# Mutations in a nanobody designed against a gammaproteobacterial toxin

The target was a toxin from Gammaproteobacteria, possibly a single domain of it.

Target sequence: MQGKFTTSARAKQEIKDIYQNTVQKHGERQAQIYTDGLKSTLQLLADMPDMGRKCDEIRKGYQRHEYERHIIFYKKRNHDIFIVRILYDAMDAKRHL

Starting nanobody, numbered sequentially along the chain: QVQLVESGGGLVQAGGSLRLSCAASGYLDSNYGMGWFRQAPGKEREGVAAMIDSVGHTLYADSVKGRFTISRDKGKNTVYLQMDSLKPEDTATYYCAAIKLDGNSSKIEHWGQGTQVTVSS

Co-folded model of the target and the binder:
């Protein structure tokens, strides 16, 4: 089984923002560790798409997975998963999706 | 060049526990994650649990969260799946997998032969 993921334009920017914010707070080493783990988690979700919790109460067809202080929101597609947003875990997902 | 061998499957009554082991022989570099998958007759293979050692992150299918625990003994190059509170729905062949993780893609390069878990009601 080989999984693929595609990131939305917003999620790409959110990954960049996570990196920069982590650099400011904890330095470049911690930012690299954090974002490498995030990207590895995206790859594992692509291989095992049902690892995320279904969250139809937020948006129909969406699934979510917690990585550290962020929540990855994605949906399954025929040949990949689509990473819709990567939001800080304190944010109200209904308002930001 | 890596071989994965699962063990620890068997027949158990609902509510019982099993611990699966996956012994890896050969070399795995730091770019691998490890995962457990399962397949019931007539169903597609599905992911159950996975881990990324380098960052200490674990993932679980929602159906097993709180009941199953993945862990690794780095000294023995062995990955475990502790399965508690087993249900008949957990009946399946369980496979260990080595998942190559690089920044652009992921793929499962190595599979074990599988170990049968049967949970009777």
């Amino acid at each position: 089984m080989q999984g693929k993921f595609t990131t939305s334009a917003r999620a790409k920017q959110e990954i960049k923002d996570i990196y920069q914010n982590t650099v400011q707070k904890h330095g470049e080493r911690q930012a690299q560790i954090y974002t490498d783990g995030l990207k590895s988690t995206l790859q594992l979700l692509a291989d095992m798409p049902d690892m995320g919790r279904k969250c139809d109460e937020i948006r129909k067809g969406y699934q979510r997975h917690e990585y550290e202080r962020h929540i990855i929101f994605y949906k399954k597609r025929n040949h990949d998963i689509f990473i819709v947003r990567i939001l800080y875990d304190a944010m109200d997902a209904k308002r930001h999706l | 060049q890596v071989q994965l061998v699962e063990s620890g499957g068997g027949l158990v009554q609902a509510g019982g526990s099993l611990r699966l082991s996956c012994a890896a022989s050969g070399y795995l570099d730091s770019n691998y994650g490890m995962g457990w998958f399962r397949q019931a007759p007539g169903k597609e293979r599905e992911g159950v649990a996975a881990m990324i050692d380098s960052v200490g992150h674990t993932l679980y299918a929602d159906s097993v969260k709180g009941r199953f625990t993945i862990s690794r003994d780095k000294g023995k190059n062995t990955v475990y799946l502790q399965m508690d509170s087993l249900k008949p729905e957990d009946t399946a062949t369980y496979y260990c997998a080595a998942i190559k993780l690089d920044g652009n893609s992921s793929k499962i390069e190595h599979w074990g032969q599988g170990t049968q878990v049967t949970v009777s009601s």

All structures and outcomes here were computed, so each verdict reflects a prediction rather than an assay.

## CDR3 and its partners in CDR1 and CDR2

In predicted binding, the G103S/S106G design was greatly improved over the start and became the incumbent, the design on which later mutations were made. Both positions lay in CDR3. Binder S106 had hydrogen-bonded to target G3, Q43 and D47, whereas glycine only grazed Q2, G3 and K4. Position 103 stayed at the margin of target Q43. Binder N104, however, gained a hydrogen bond to the backbone of target F5, so a rearranged loop may have outweighed the lost bonds.

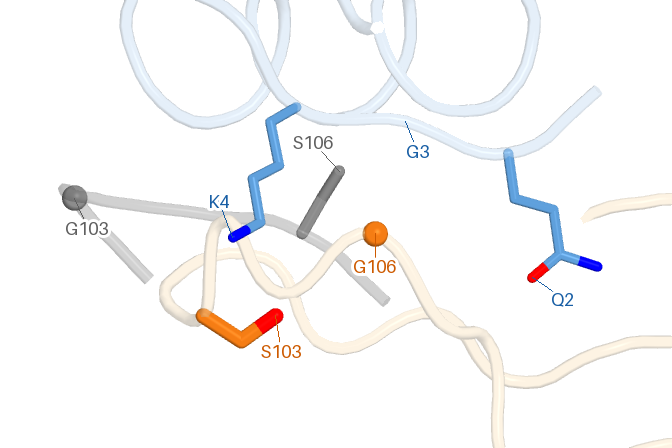
S106G and G103S near target Q2, G3 and K4, with the old binder laid onto the new pose, old side chains gray, new ones orange and target residues blue. Throughout, dashed lines are the polar contacts of just the one model drawn; the text goes by what most predictions agree on, which may be fewer bonds.

Set against the incumbent, G33F/I99K was predicted to be far worse. Binder G33 in CDR1 had made no steady contact, while I99 in CDR3 had rested against target L44 and D47. The pair added an aromatic ring and a positive charge, but the complex could not be modelled reliably, leaving the cause unresolved.

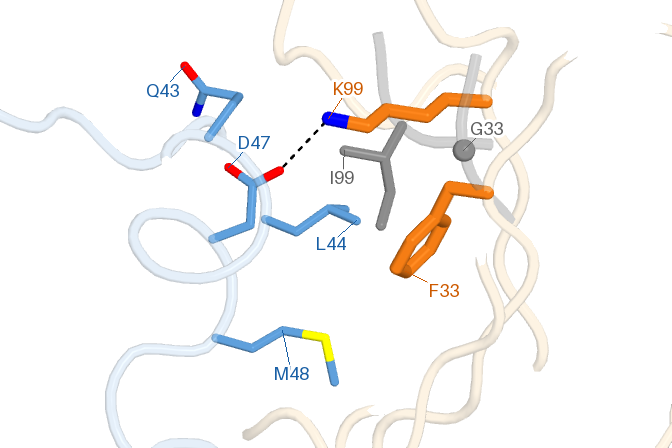
I99K and G33F beside target Q43, L44, D47 and M48.

The G33F/D53L/V55I design gained predicted affinity and became the incumbent. Where glycine had offered nothing, binder F33 lay against target L44, D47 and M48, while I99 gave up its contact with L44. In CDR2, I55 met target G37 as valine had, and position 53 stayed out of steady contact. Covering the hydrophobic L44 and M48 with a ring was a plausible source of the gain, although no mutation was tested alone.

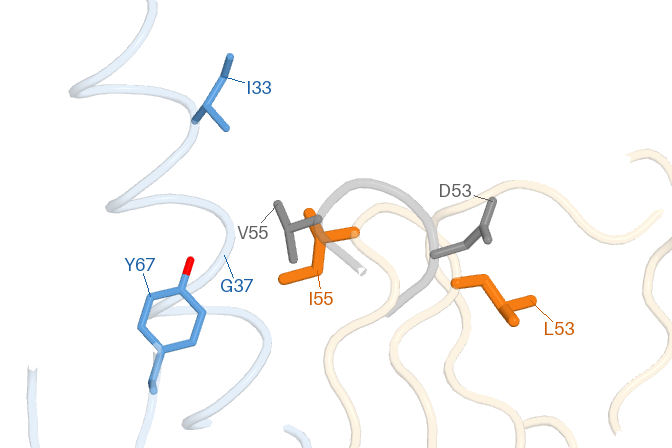
V55I and D53L with target I33, G37 and Y67.

## The hydrophobic patch around target L44 and M48

A50K/L101T/S103L was expected to bind far less well than the incumbent and yielded no trustworthy pose. Binder A50 in CDR2 had sat against target L44 and M48, L101 in CDR3 had covered Q43 and L44, and S103 had only brushed Q2. A long, charged lysine probably suited the nonpolar site of A50 poorly, and threonine may have covered less of L44.

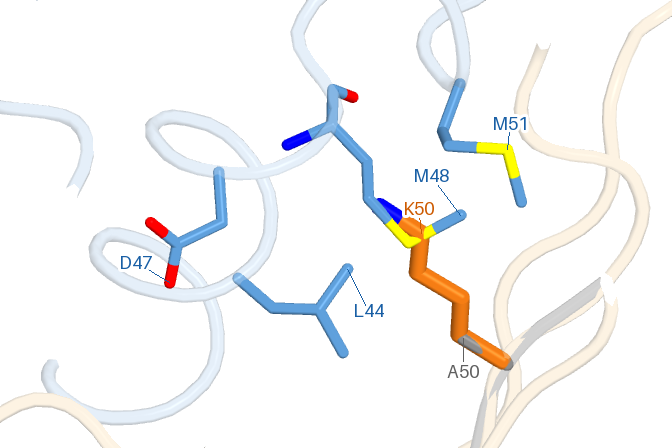
A50K laid onto the earlier design's pose, with target L44, D47, M48 and M51.

F33L/I52R/I99V was informative in that it severely impaired predicted binding. The pose shifted. Binder I52 in CDR2 had rested on S40, T41 and L44 of the target helix, whereas arginine formed a salt bridge with D47. Binder L33 kept target D47 and M48 but lost L44, V99 touched M48, and A50 left both L44 and M48. New polar contacts, including a salt bridge from binder E44 to target K54, apparently could not compensate for the lost packing around L44.

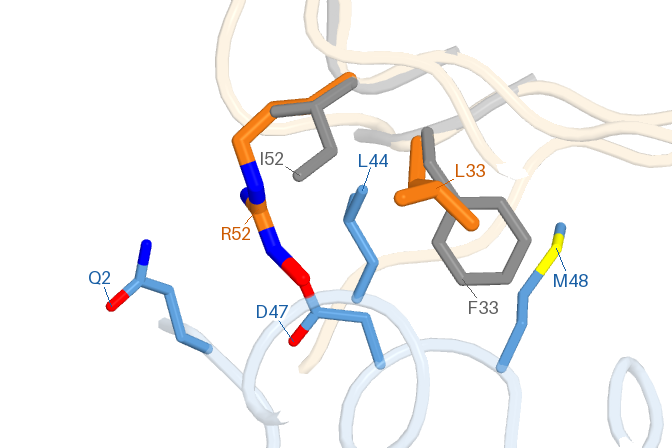
F33L and I52R near target Q2, L44, D47 and M48, with the old binder laid onto the new pose.

With I52Y/L59F/L101I, predicted binding came out much weaker than for the incumbent, and no reliable pose emerged. All three original side chains had touched target L44, with binder L59 in CDR2 also reaching L45, M51 and H65. The replacements remained largely hydrophobic, so shape was the likelier problem: the rings may have been too bulky, and isoleucine branches closer to the backbone than leucine.

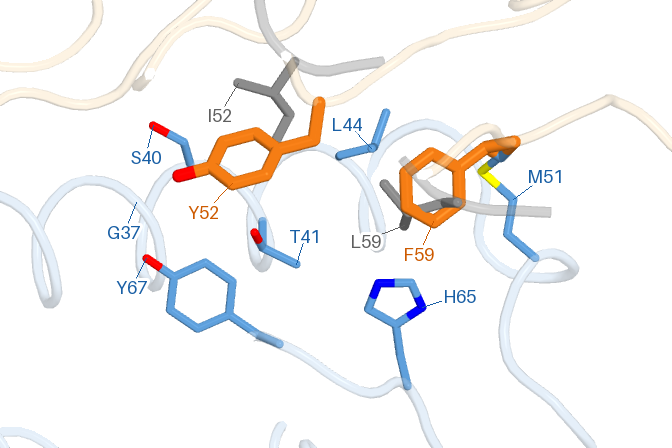
L59F and I52Y among target G37, S40, T41, L44, M51, H65 and Y67.

In terms of modelled binding, the F33Y/I52Q design was impaired. Binder Y33 added a hydrogen bond to target D47 but no longer reached M48. Binder Q52 kept L44, left S40 and hydrogen-bonded to T41 and H65. The pose shifted, and binder H57 lost its bond to target H65 and its contact with Y67. The new polar bonds thus seemed to come at the expense of an existing fit.

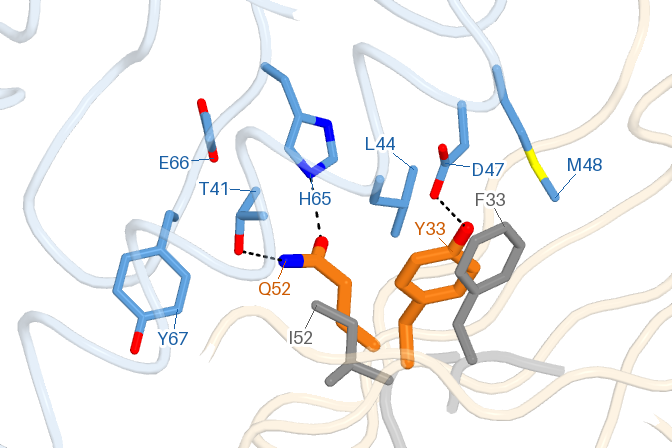
I52Q and F33Y with target T41, L44, D47, M48, H65, E66 and Y67.

## Target D47 and the N-terminal strand

Compared with the incumbent, I99K/S103L was predicted to be better, and both mutations were carried forward. Binder I99 had by then only skimmed target D47, whereas lysine lay along it and formed a salt bridge. Binder L103 reached target F5 and K39, offering nonpolar surface to the ring and the lysine's hydrocarbon stem. Neighbouring N104 settled against K4 and F5 and regained its bond to the F5 backbone, while contacts with target M1 and Q2 receded. Both mutations had appeared in losing designs, so their effect evidently depended on the accompanying residues.

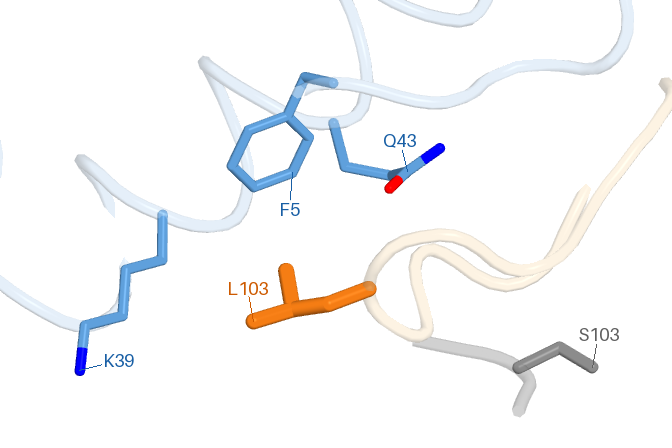
S103L near target F5, K39 and Q43, with the old binder laid onto the new pose.

The F33Y/N104Y design lost much of its predicted affinity. Binder Y33 kept target L44 and D47, added M48 and hydrogen-bonded to D47. Binder N104 had rested on target K4 and F5 and bonded to the F5 backbone and to Q43, but tyrosine there made no steady contact. Losing this CDR3 anchor probably mattered, although the hydroxyl of Y33 may also have disturbed binder K99, which no longer lay along D47.

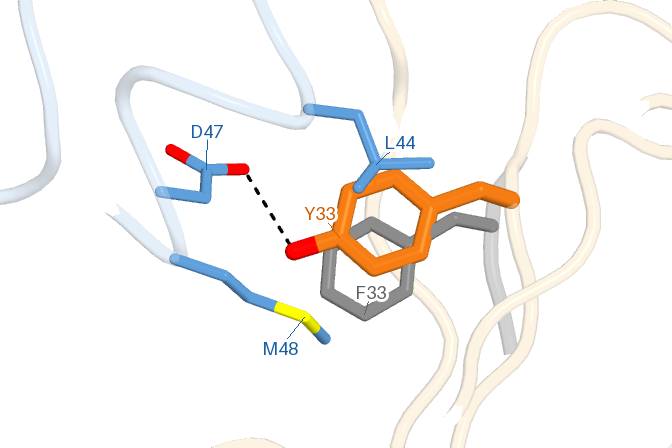
F33Y beside target L44, D47 and M48.

F33P/S105Y was computed to bind much more poorly than the incumbent and could not be placed with confidence. Proline removed the binder ring that had covered target L44 and D47, and may have distorted the backbone. Tyrosine added bulk in CDR3, where serine had only lightly touched target G3 and Q43. Either change could have been responsible.

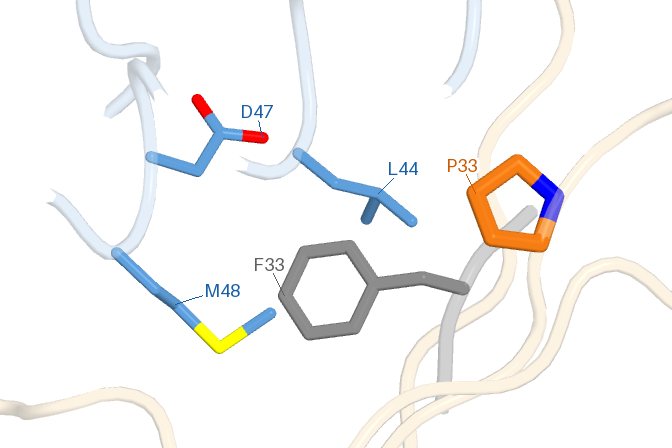
F33P with target L44, D47 and M48.

## CDR2 along the target helix and strand

L59Q/S105T was of interest because it reduced predicted binding. Binder Q59 retained target L44, M51 and H65 but lost L45, and T105 lost the faint contacts serine had made. A new contact between binder F37 and target M1 did not offset this. Glutamine could evidently occupy the leucine's site, but its polar amide probably matched those largely nonpolar surroundings less well.

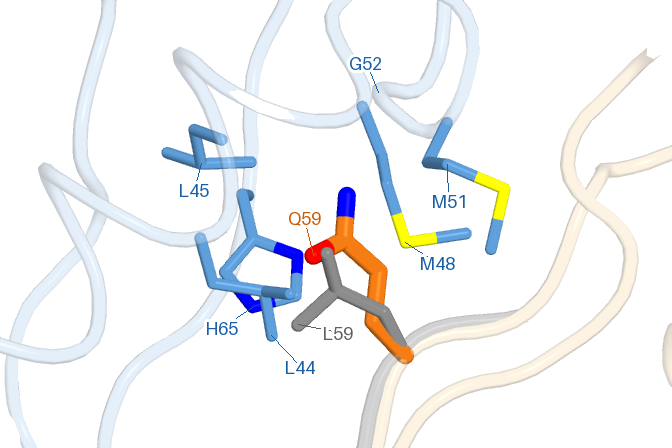
L59Q among target L44, L45, M48, M51, G52 and H65.

With A50I/I55V/S105L, computed binding fell far below that of the incumbent, and the pose was indeterminate. Binder I55 had met target G37, and S105 had been peripheral. Valine at 55 had been compatible with a defined pose earlier, which pointed to the other mutations. As with lysine, isoleucine at 50 may have overfilled the space that alanine occupied against target L44 and M48.

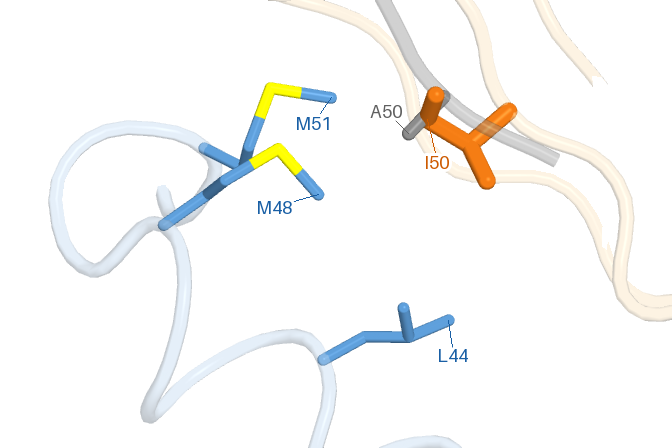
A50I beside target L44, M48 and M51.

As for predicted binding, the H57Y/K99S design was markedly impaired. In CDR2, binder Y57 kept the histidine's hydrogen bond to target H65 and its contact with Y67, and added a bond to the E66 backbone, but lost T41. Binder S99, short and uncharged, gave up the salt bridge with target D47. Binder F33, I52 and I55 also lost contacts along the helix, suggesting a general loosening that could not be assigned to either mutation.

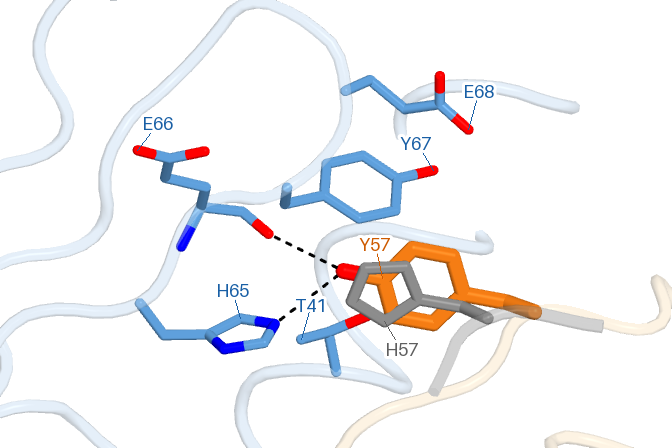
H57Y with target T41, H65, E66, Y67 and E68.

Relative to the incumbent, N31S/I55V was predicted to be worse. Both mutations shortened a side chain facing the target helix. In CDR1, binder S31 lost the hydrogen bond that asparagine had made to target S40, and V55 only grazed G37. Because glycine leaves the helix surface open, the longer isoleucine may have filled that space better. Binder F33 also lost target D47, although H57 gained a bond to the E66 backbone.

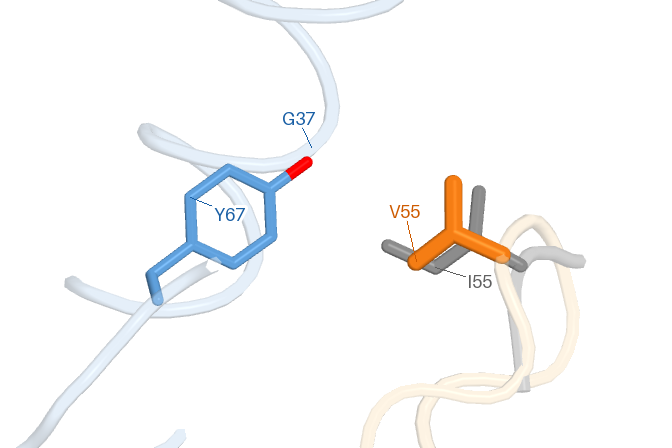
I55V near target G37 and Y67.

## The CDR3 rim and the central contacts

The L101D/S105R/G106R design lost a great deal of predicted affinity. Binder D101 kept target Q43 but lost L44, as might be expected when a short carboxylate replaces a leucine. Neither arginine found a steady partner, even though G106 had been close to the acidic target D47. Binder L103 also came away from target F5 and K39, suggesting that the added charge and bulk had displaced the loop.

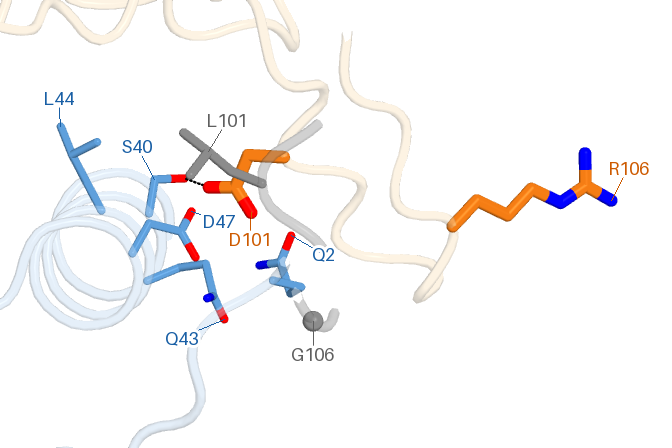
L101D and G106R with target Q2, S40, Q43, L44 and D47.

N31L/I52N/G106T was expected to bind far more weakly than the incumbent, and gave no dependable pose. Leucine could not reproduce the side-chain hydrogen bond from binder N31 to target S40. Asparagine put a polar group where I52 had covered S40, T41 and L44, and threonine may have constrained CDR3 where glycine had skirted target Q2, G3 and D47. These possible costs could not be separated.

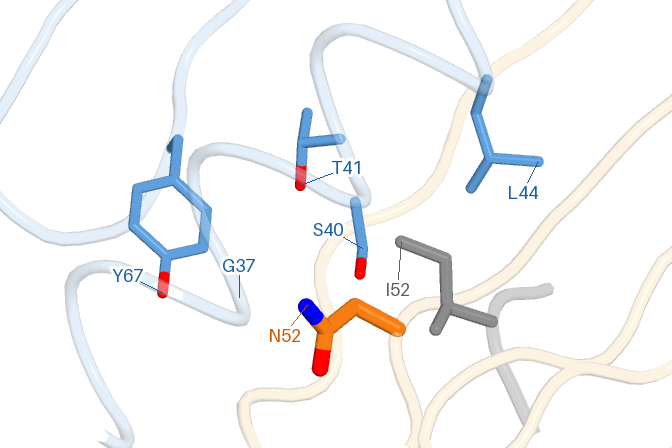
I52N among target G37, S40, T41, L44 and Y67.

S105I/K107P/I108F merited attention because it lowered predicted binding. All three CDR3 positions had been marginal. Binder I105 remained so, P107 met target M1, and F108 reached L44 and M48. Meanwhile binder L101 lost target Q43 and L44, and F33 moved from D47 toward S40 and Q43. The added ring may have displaced residues that already covered the hydrophobic patch.

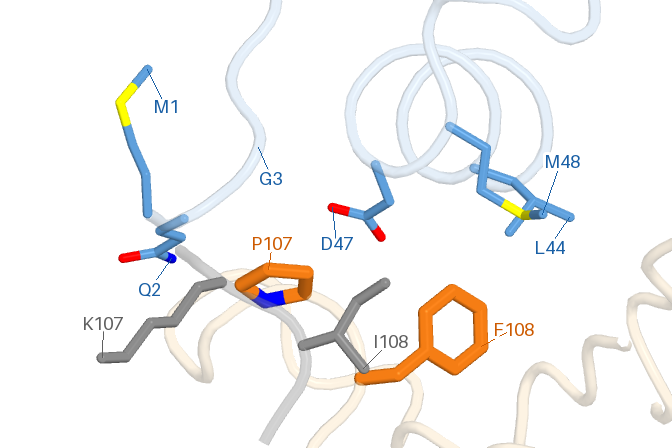
I108F and K107P with target M1, Q2, G3, L44, D47 and M48.

With T58I/L59Y/K99L, modelled binding came out much weaker than for the incumbent, without a credible pose. Binder T58 in CDR2 had only brushed target H65. Tyrosine, like phenylalanine before it, may have been too large for the site of L59 among target L44, L45, M51 and H65. Leucine at 99 could not supply the salt bridge to target D47.

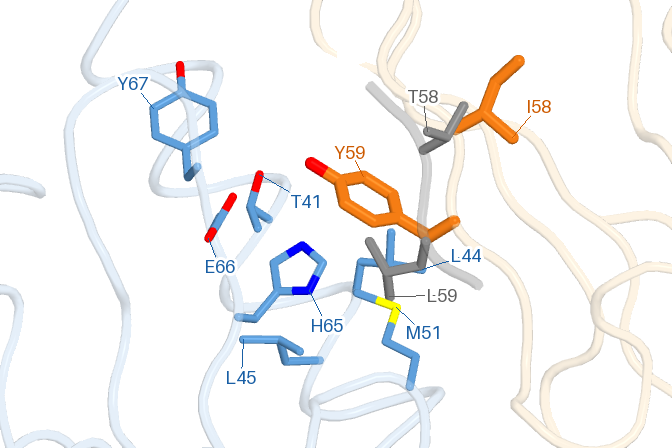
L59Y and T58I near target T41, L44, L45, M51, H65, E66 and Y67.

In predicted binding, the I52R/L59P/N104D design was severely impaired, and its pose remained uncertain. Arginine and proline replaced binder side chains that had both covered target L44. Aspartate resembled N104 in size but lacked the amide that can donate a hydrogen bond, which may have weakened the link to the target F5 backbone. Separate regions of the interface had changed together, so no single cause could be identified.

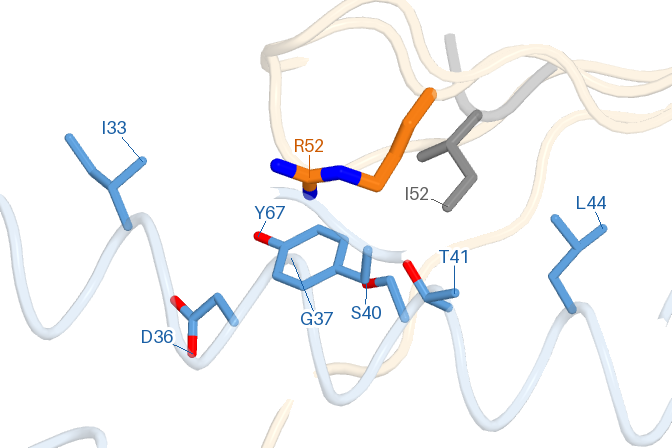
I52R with target I33, D36, G37, S40, T41, L44 and Y67.

## The final design and the target's preferences

The best design overall was the incumbent established by I99K/S103L. It differed from the start by G33F/D53L/V55I/I99K/G103L/S106G, had a confidently modelled interface and was predicted to bind far better.

Final sequence: QVQLVESGGGLVQAGGSLRLSCAASGYLDSNYFMGWFRQAPGKEREGVAAMILSIGHTLYADSVKGRFTISRDKGKNTVYLQMDSLKPEDTATYYCAAKKLDLNSGKIEHWGQGTQVTVSS

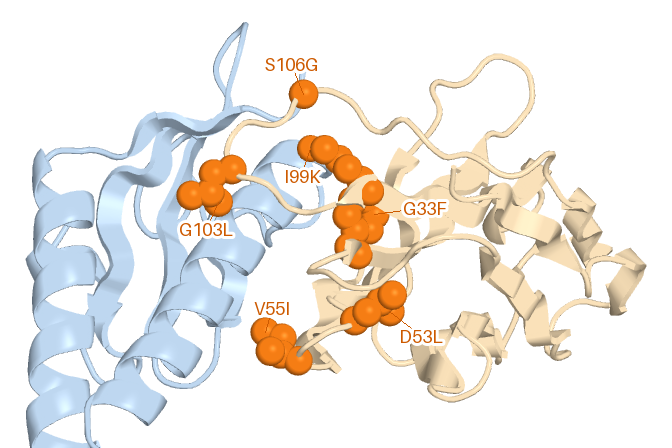
The whole final complex, with the target pale blue, the binder pale orange and side chains that differ from the start as orange spheres.

The predictions favored close hydrophobic coverage of target L44 and its neighbours L45, M48 and M51. The binder supplied it with a phenylalanine at 33, a small alanine at 50 and aliphatic side chains at I52, L59 and L101, supported by framework F37. At the edges, binder I55 met target G37, L103 met F5 and K39, and framework D62 met R53.

Polar groups were favored where they had a specific partner: binder K99 with target D47, H57 with H65, N31 with S40, and N104 with Q43 and the F5 backbone. Small residues at binder positions 105 and 106 appeared to suit the CDR3 loop.

The predictions disfavored designs with larger residues at binder position 50, polar or aromatic replacements at 52 and 59, substitutions at L101 or N104, loss of the K99 charge, or added bulk at 105 and 106. Because mutations were always made in combination, these preferences were inferences. New hydrogen bonds or salt bridges generally did not help when they came at the cost of packing around target L44 or the CDR3 contacts at F5.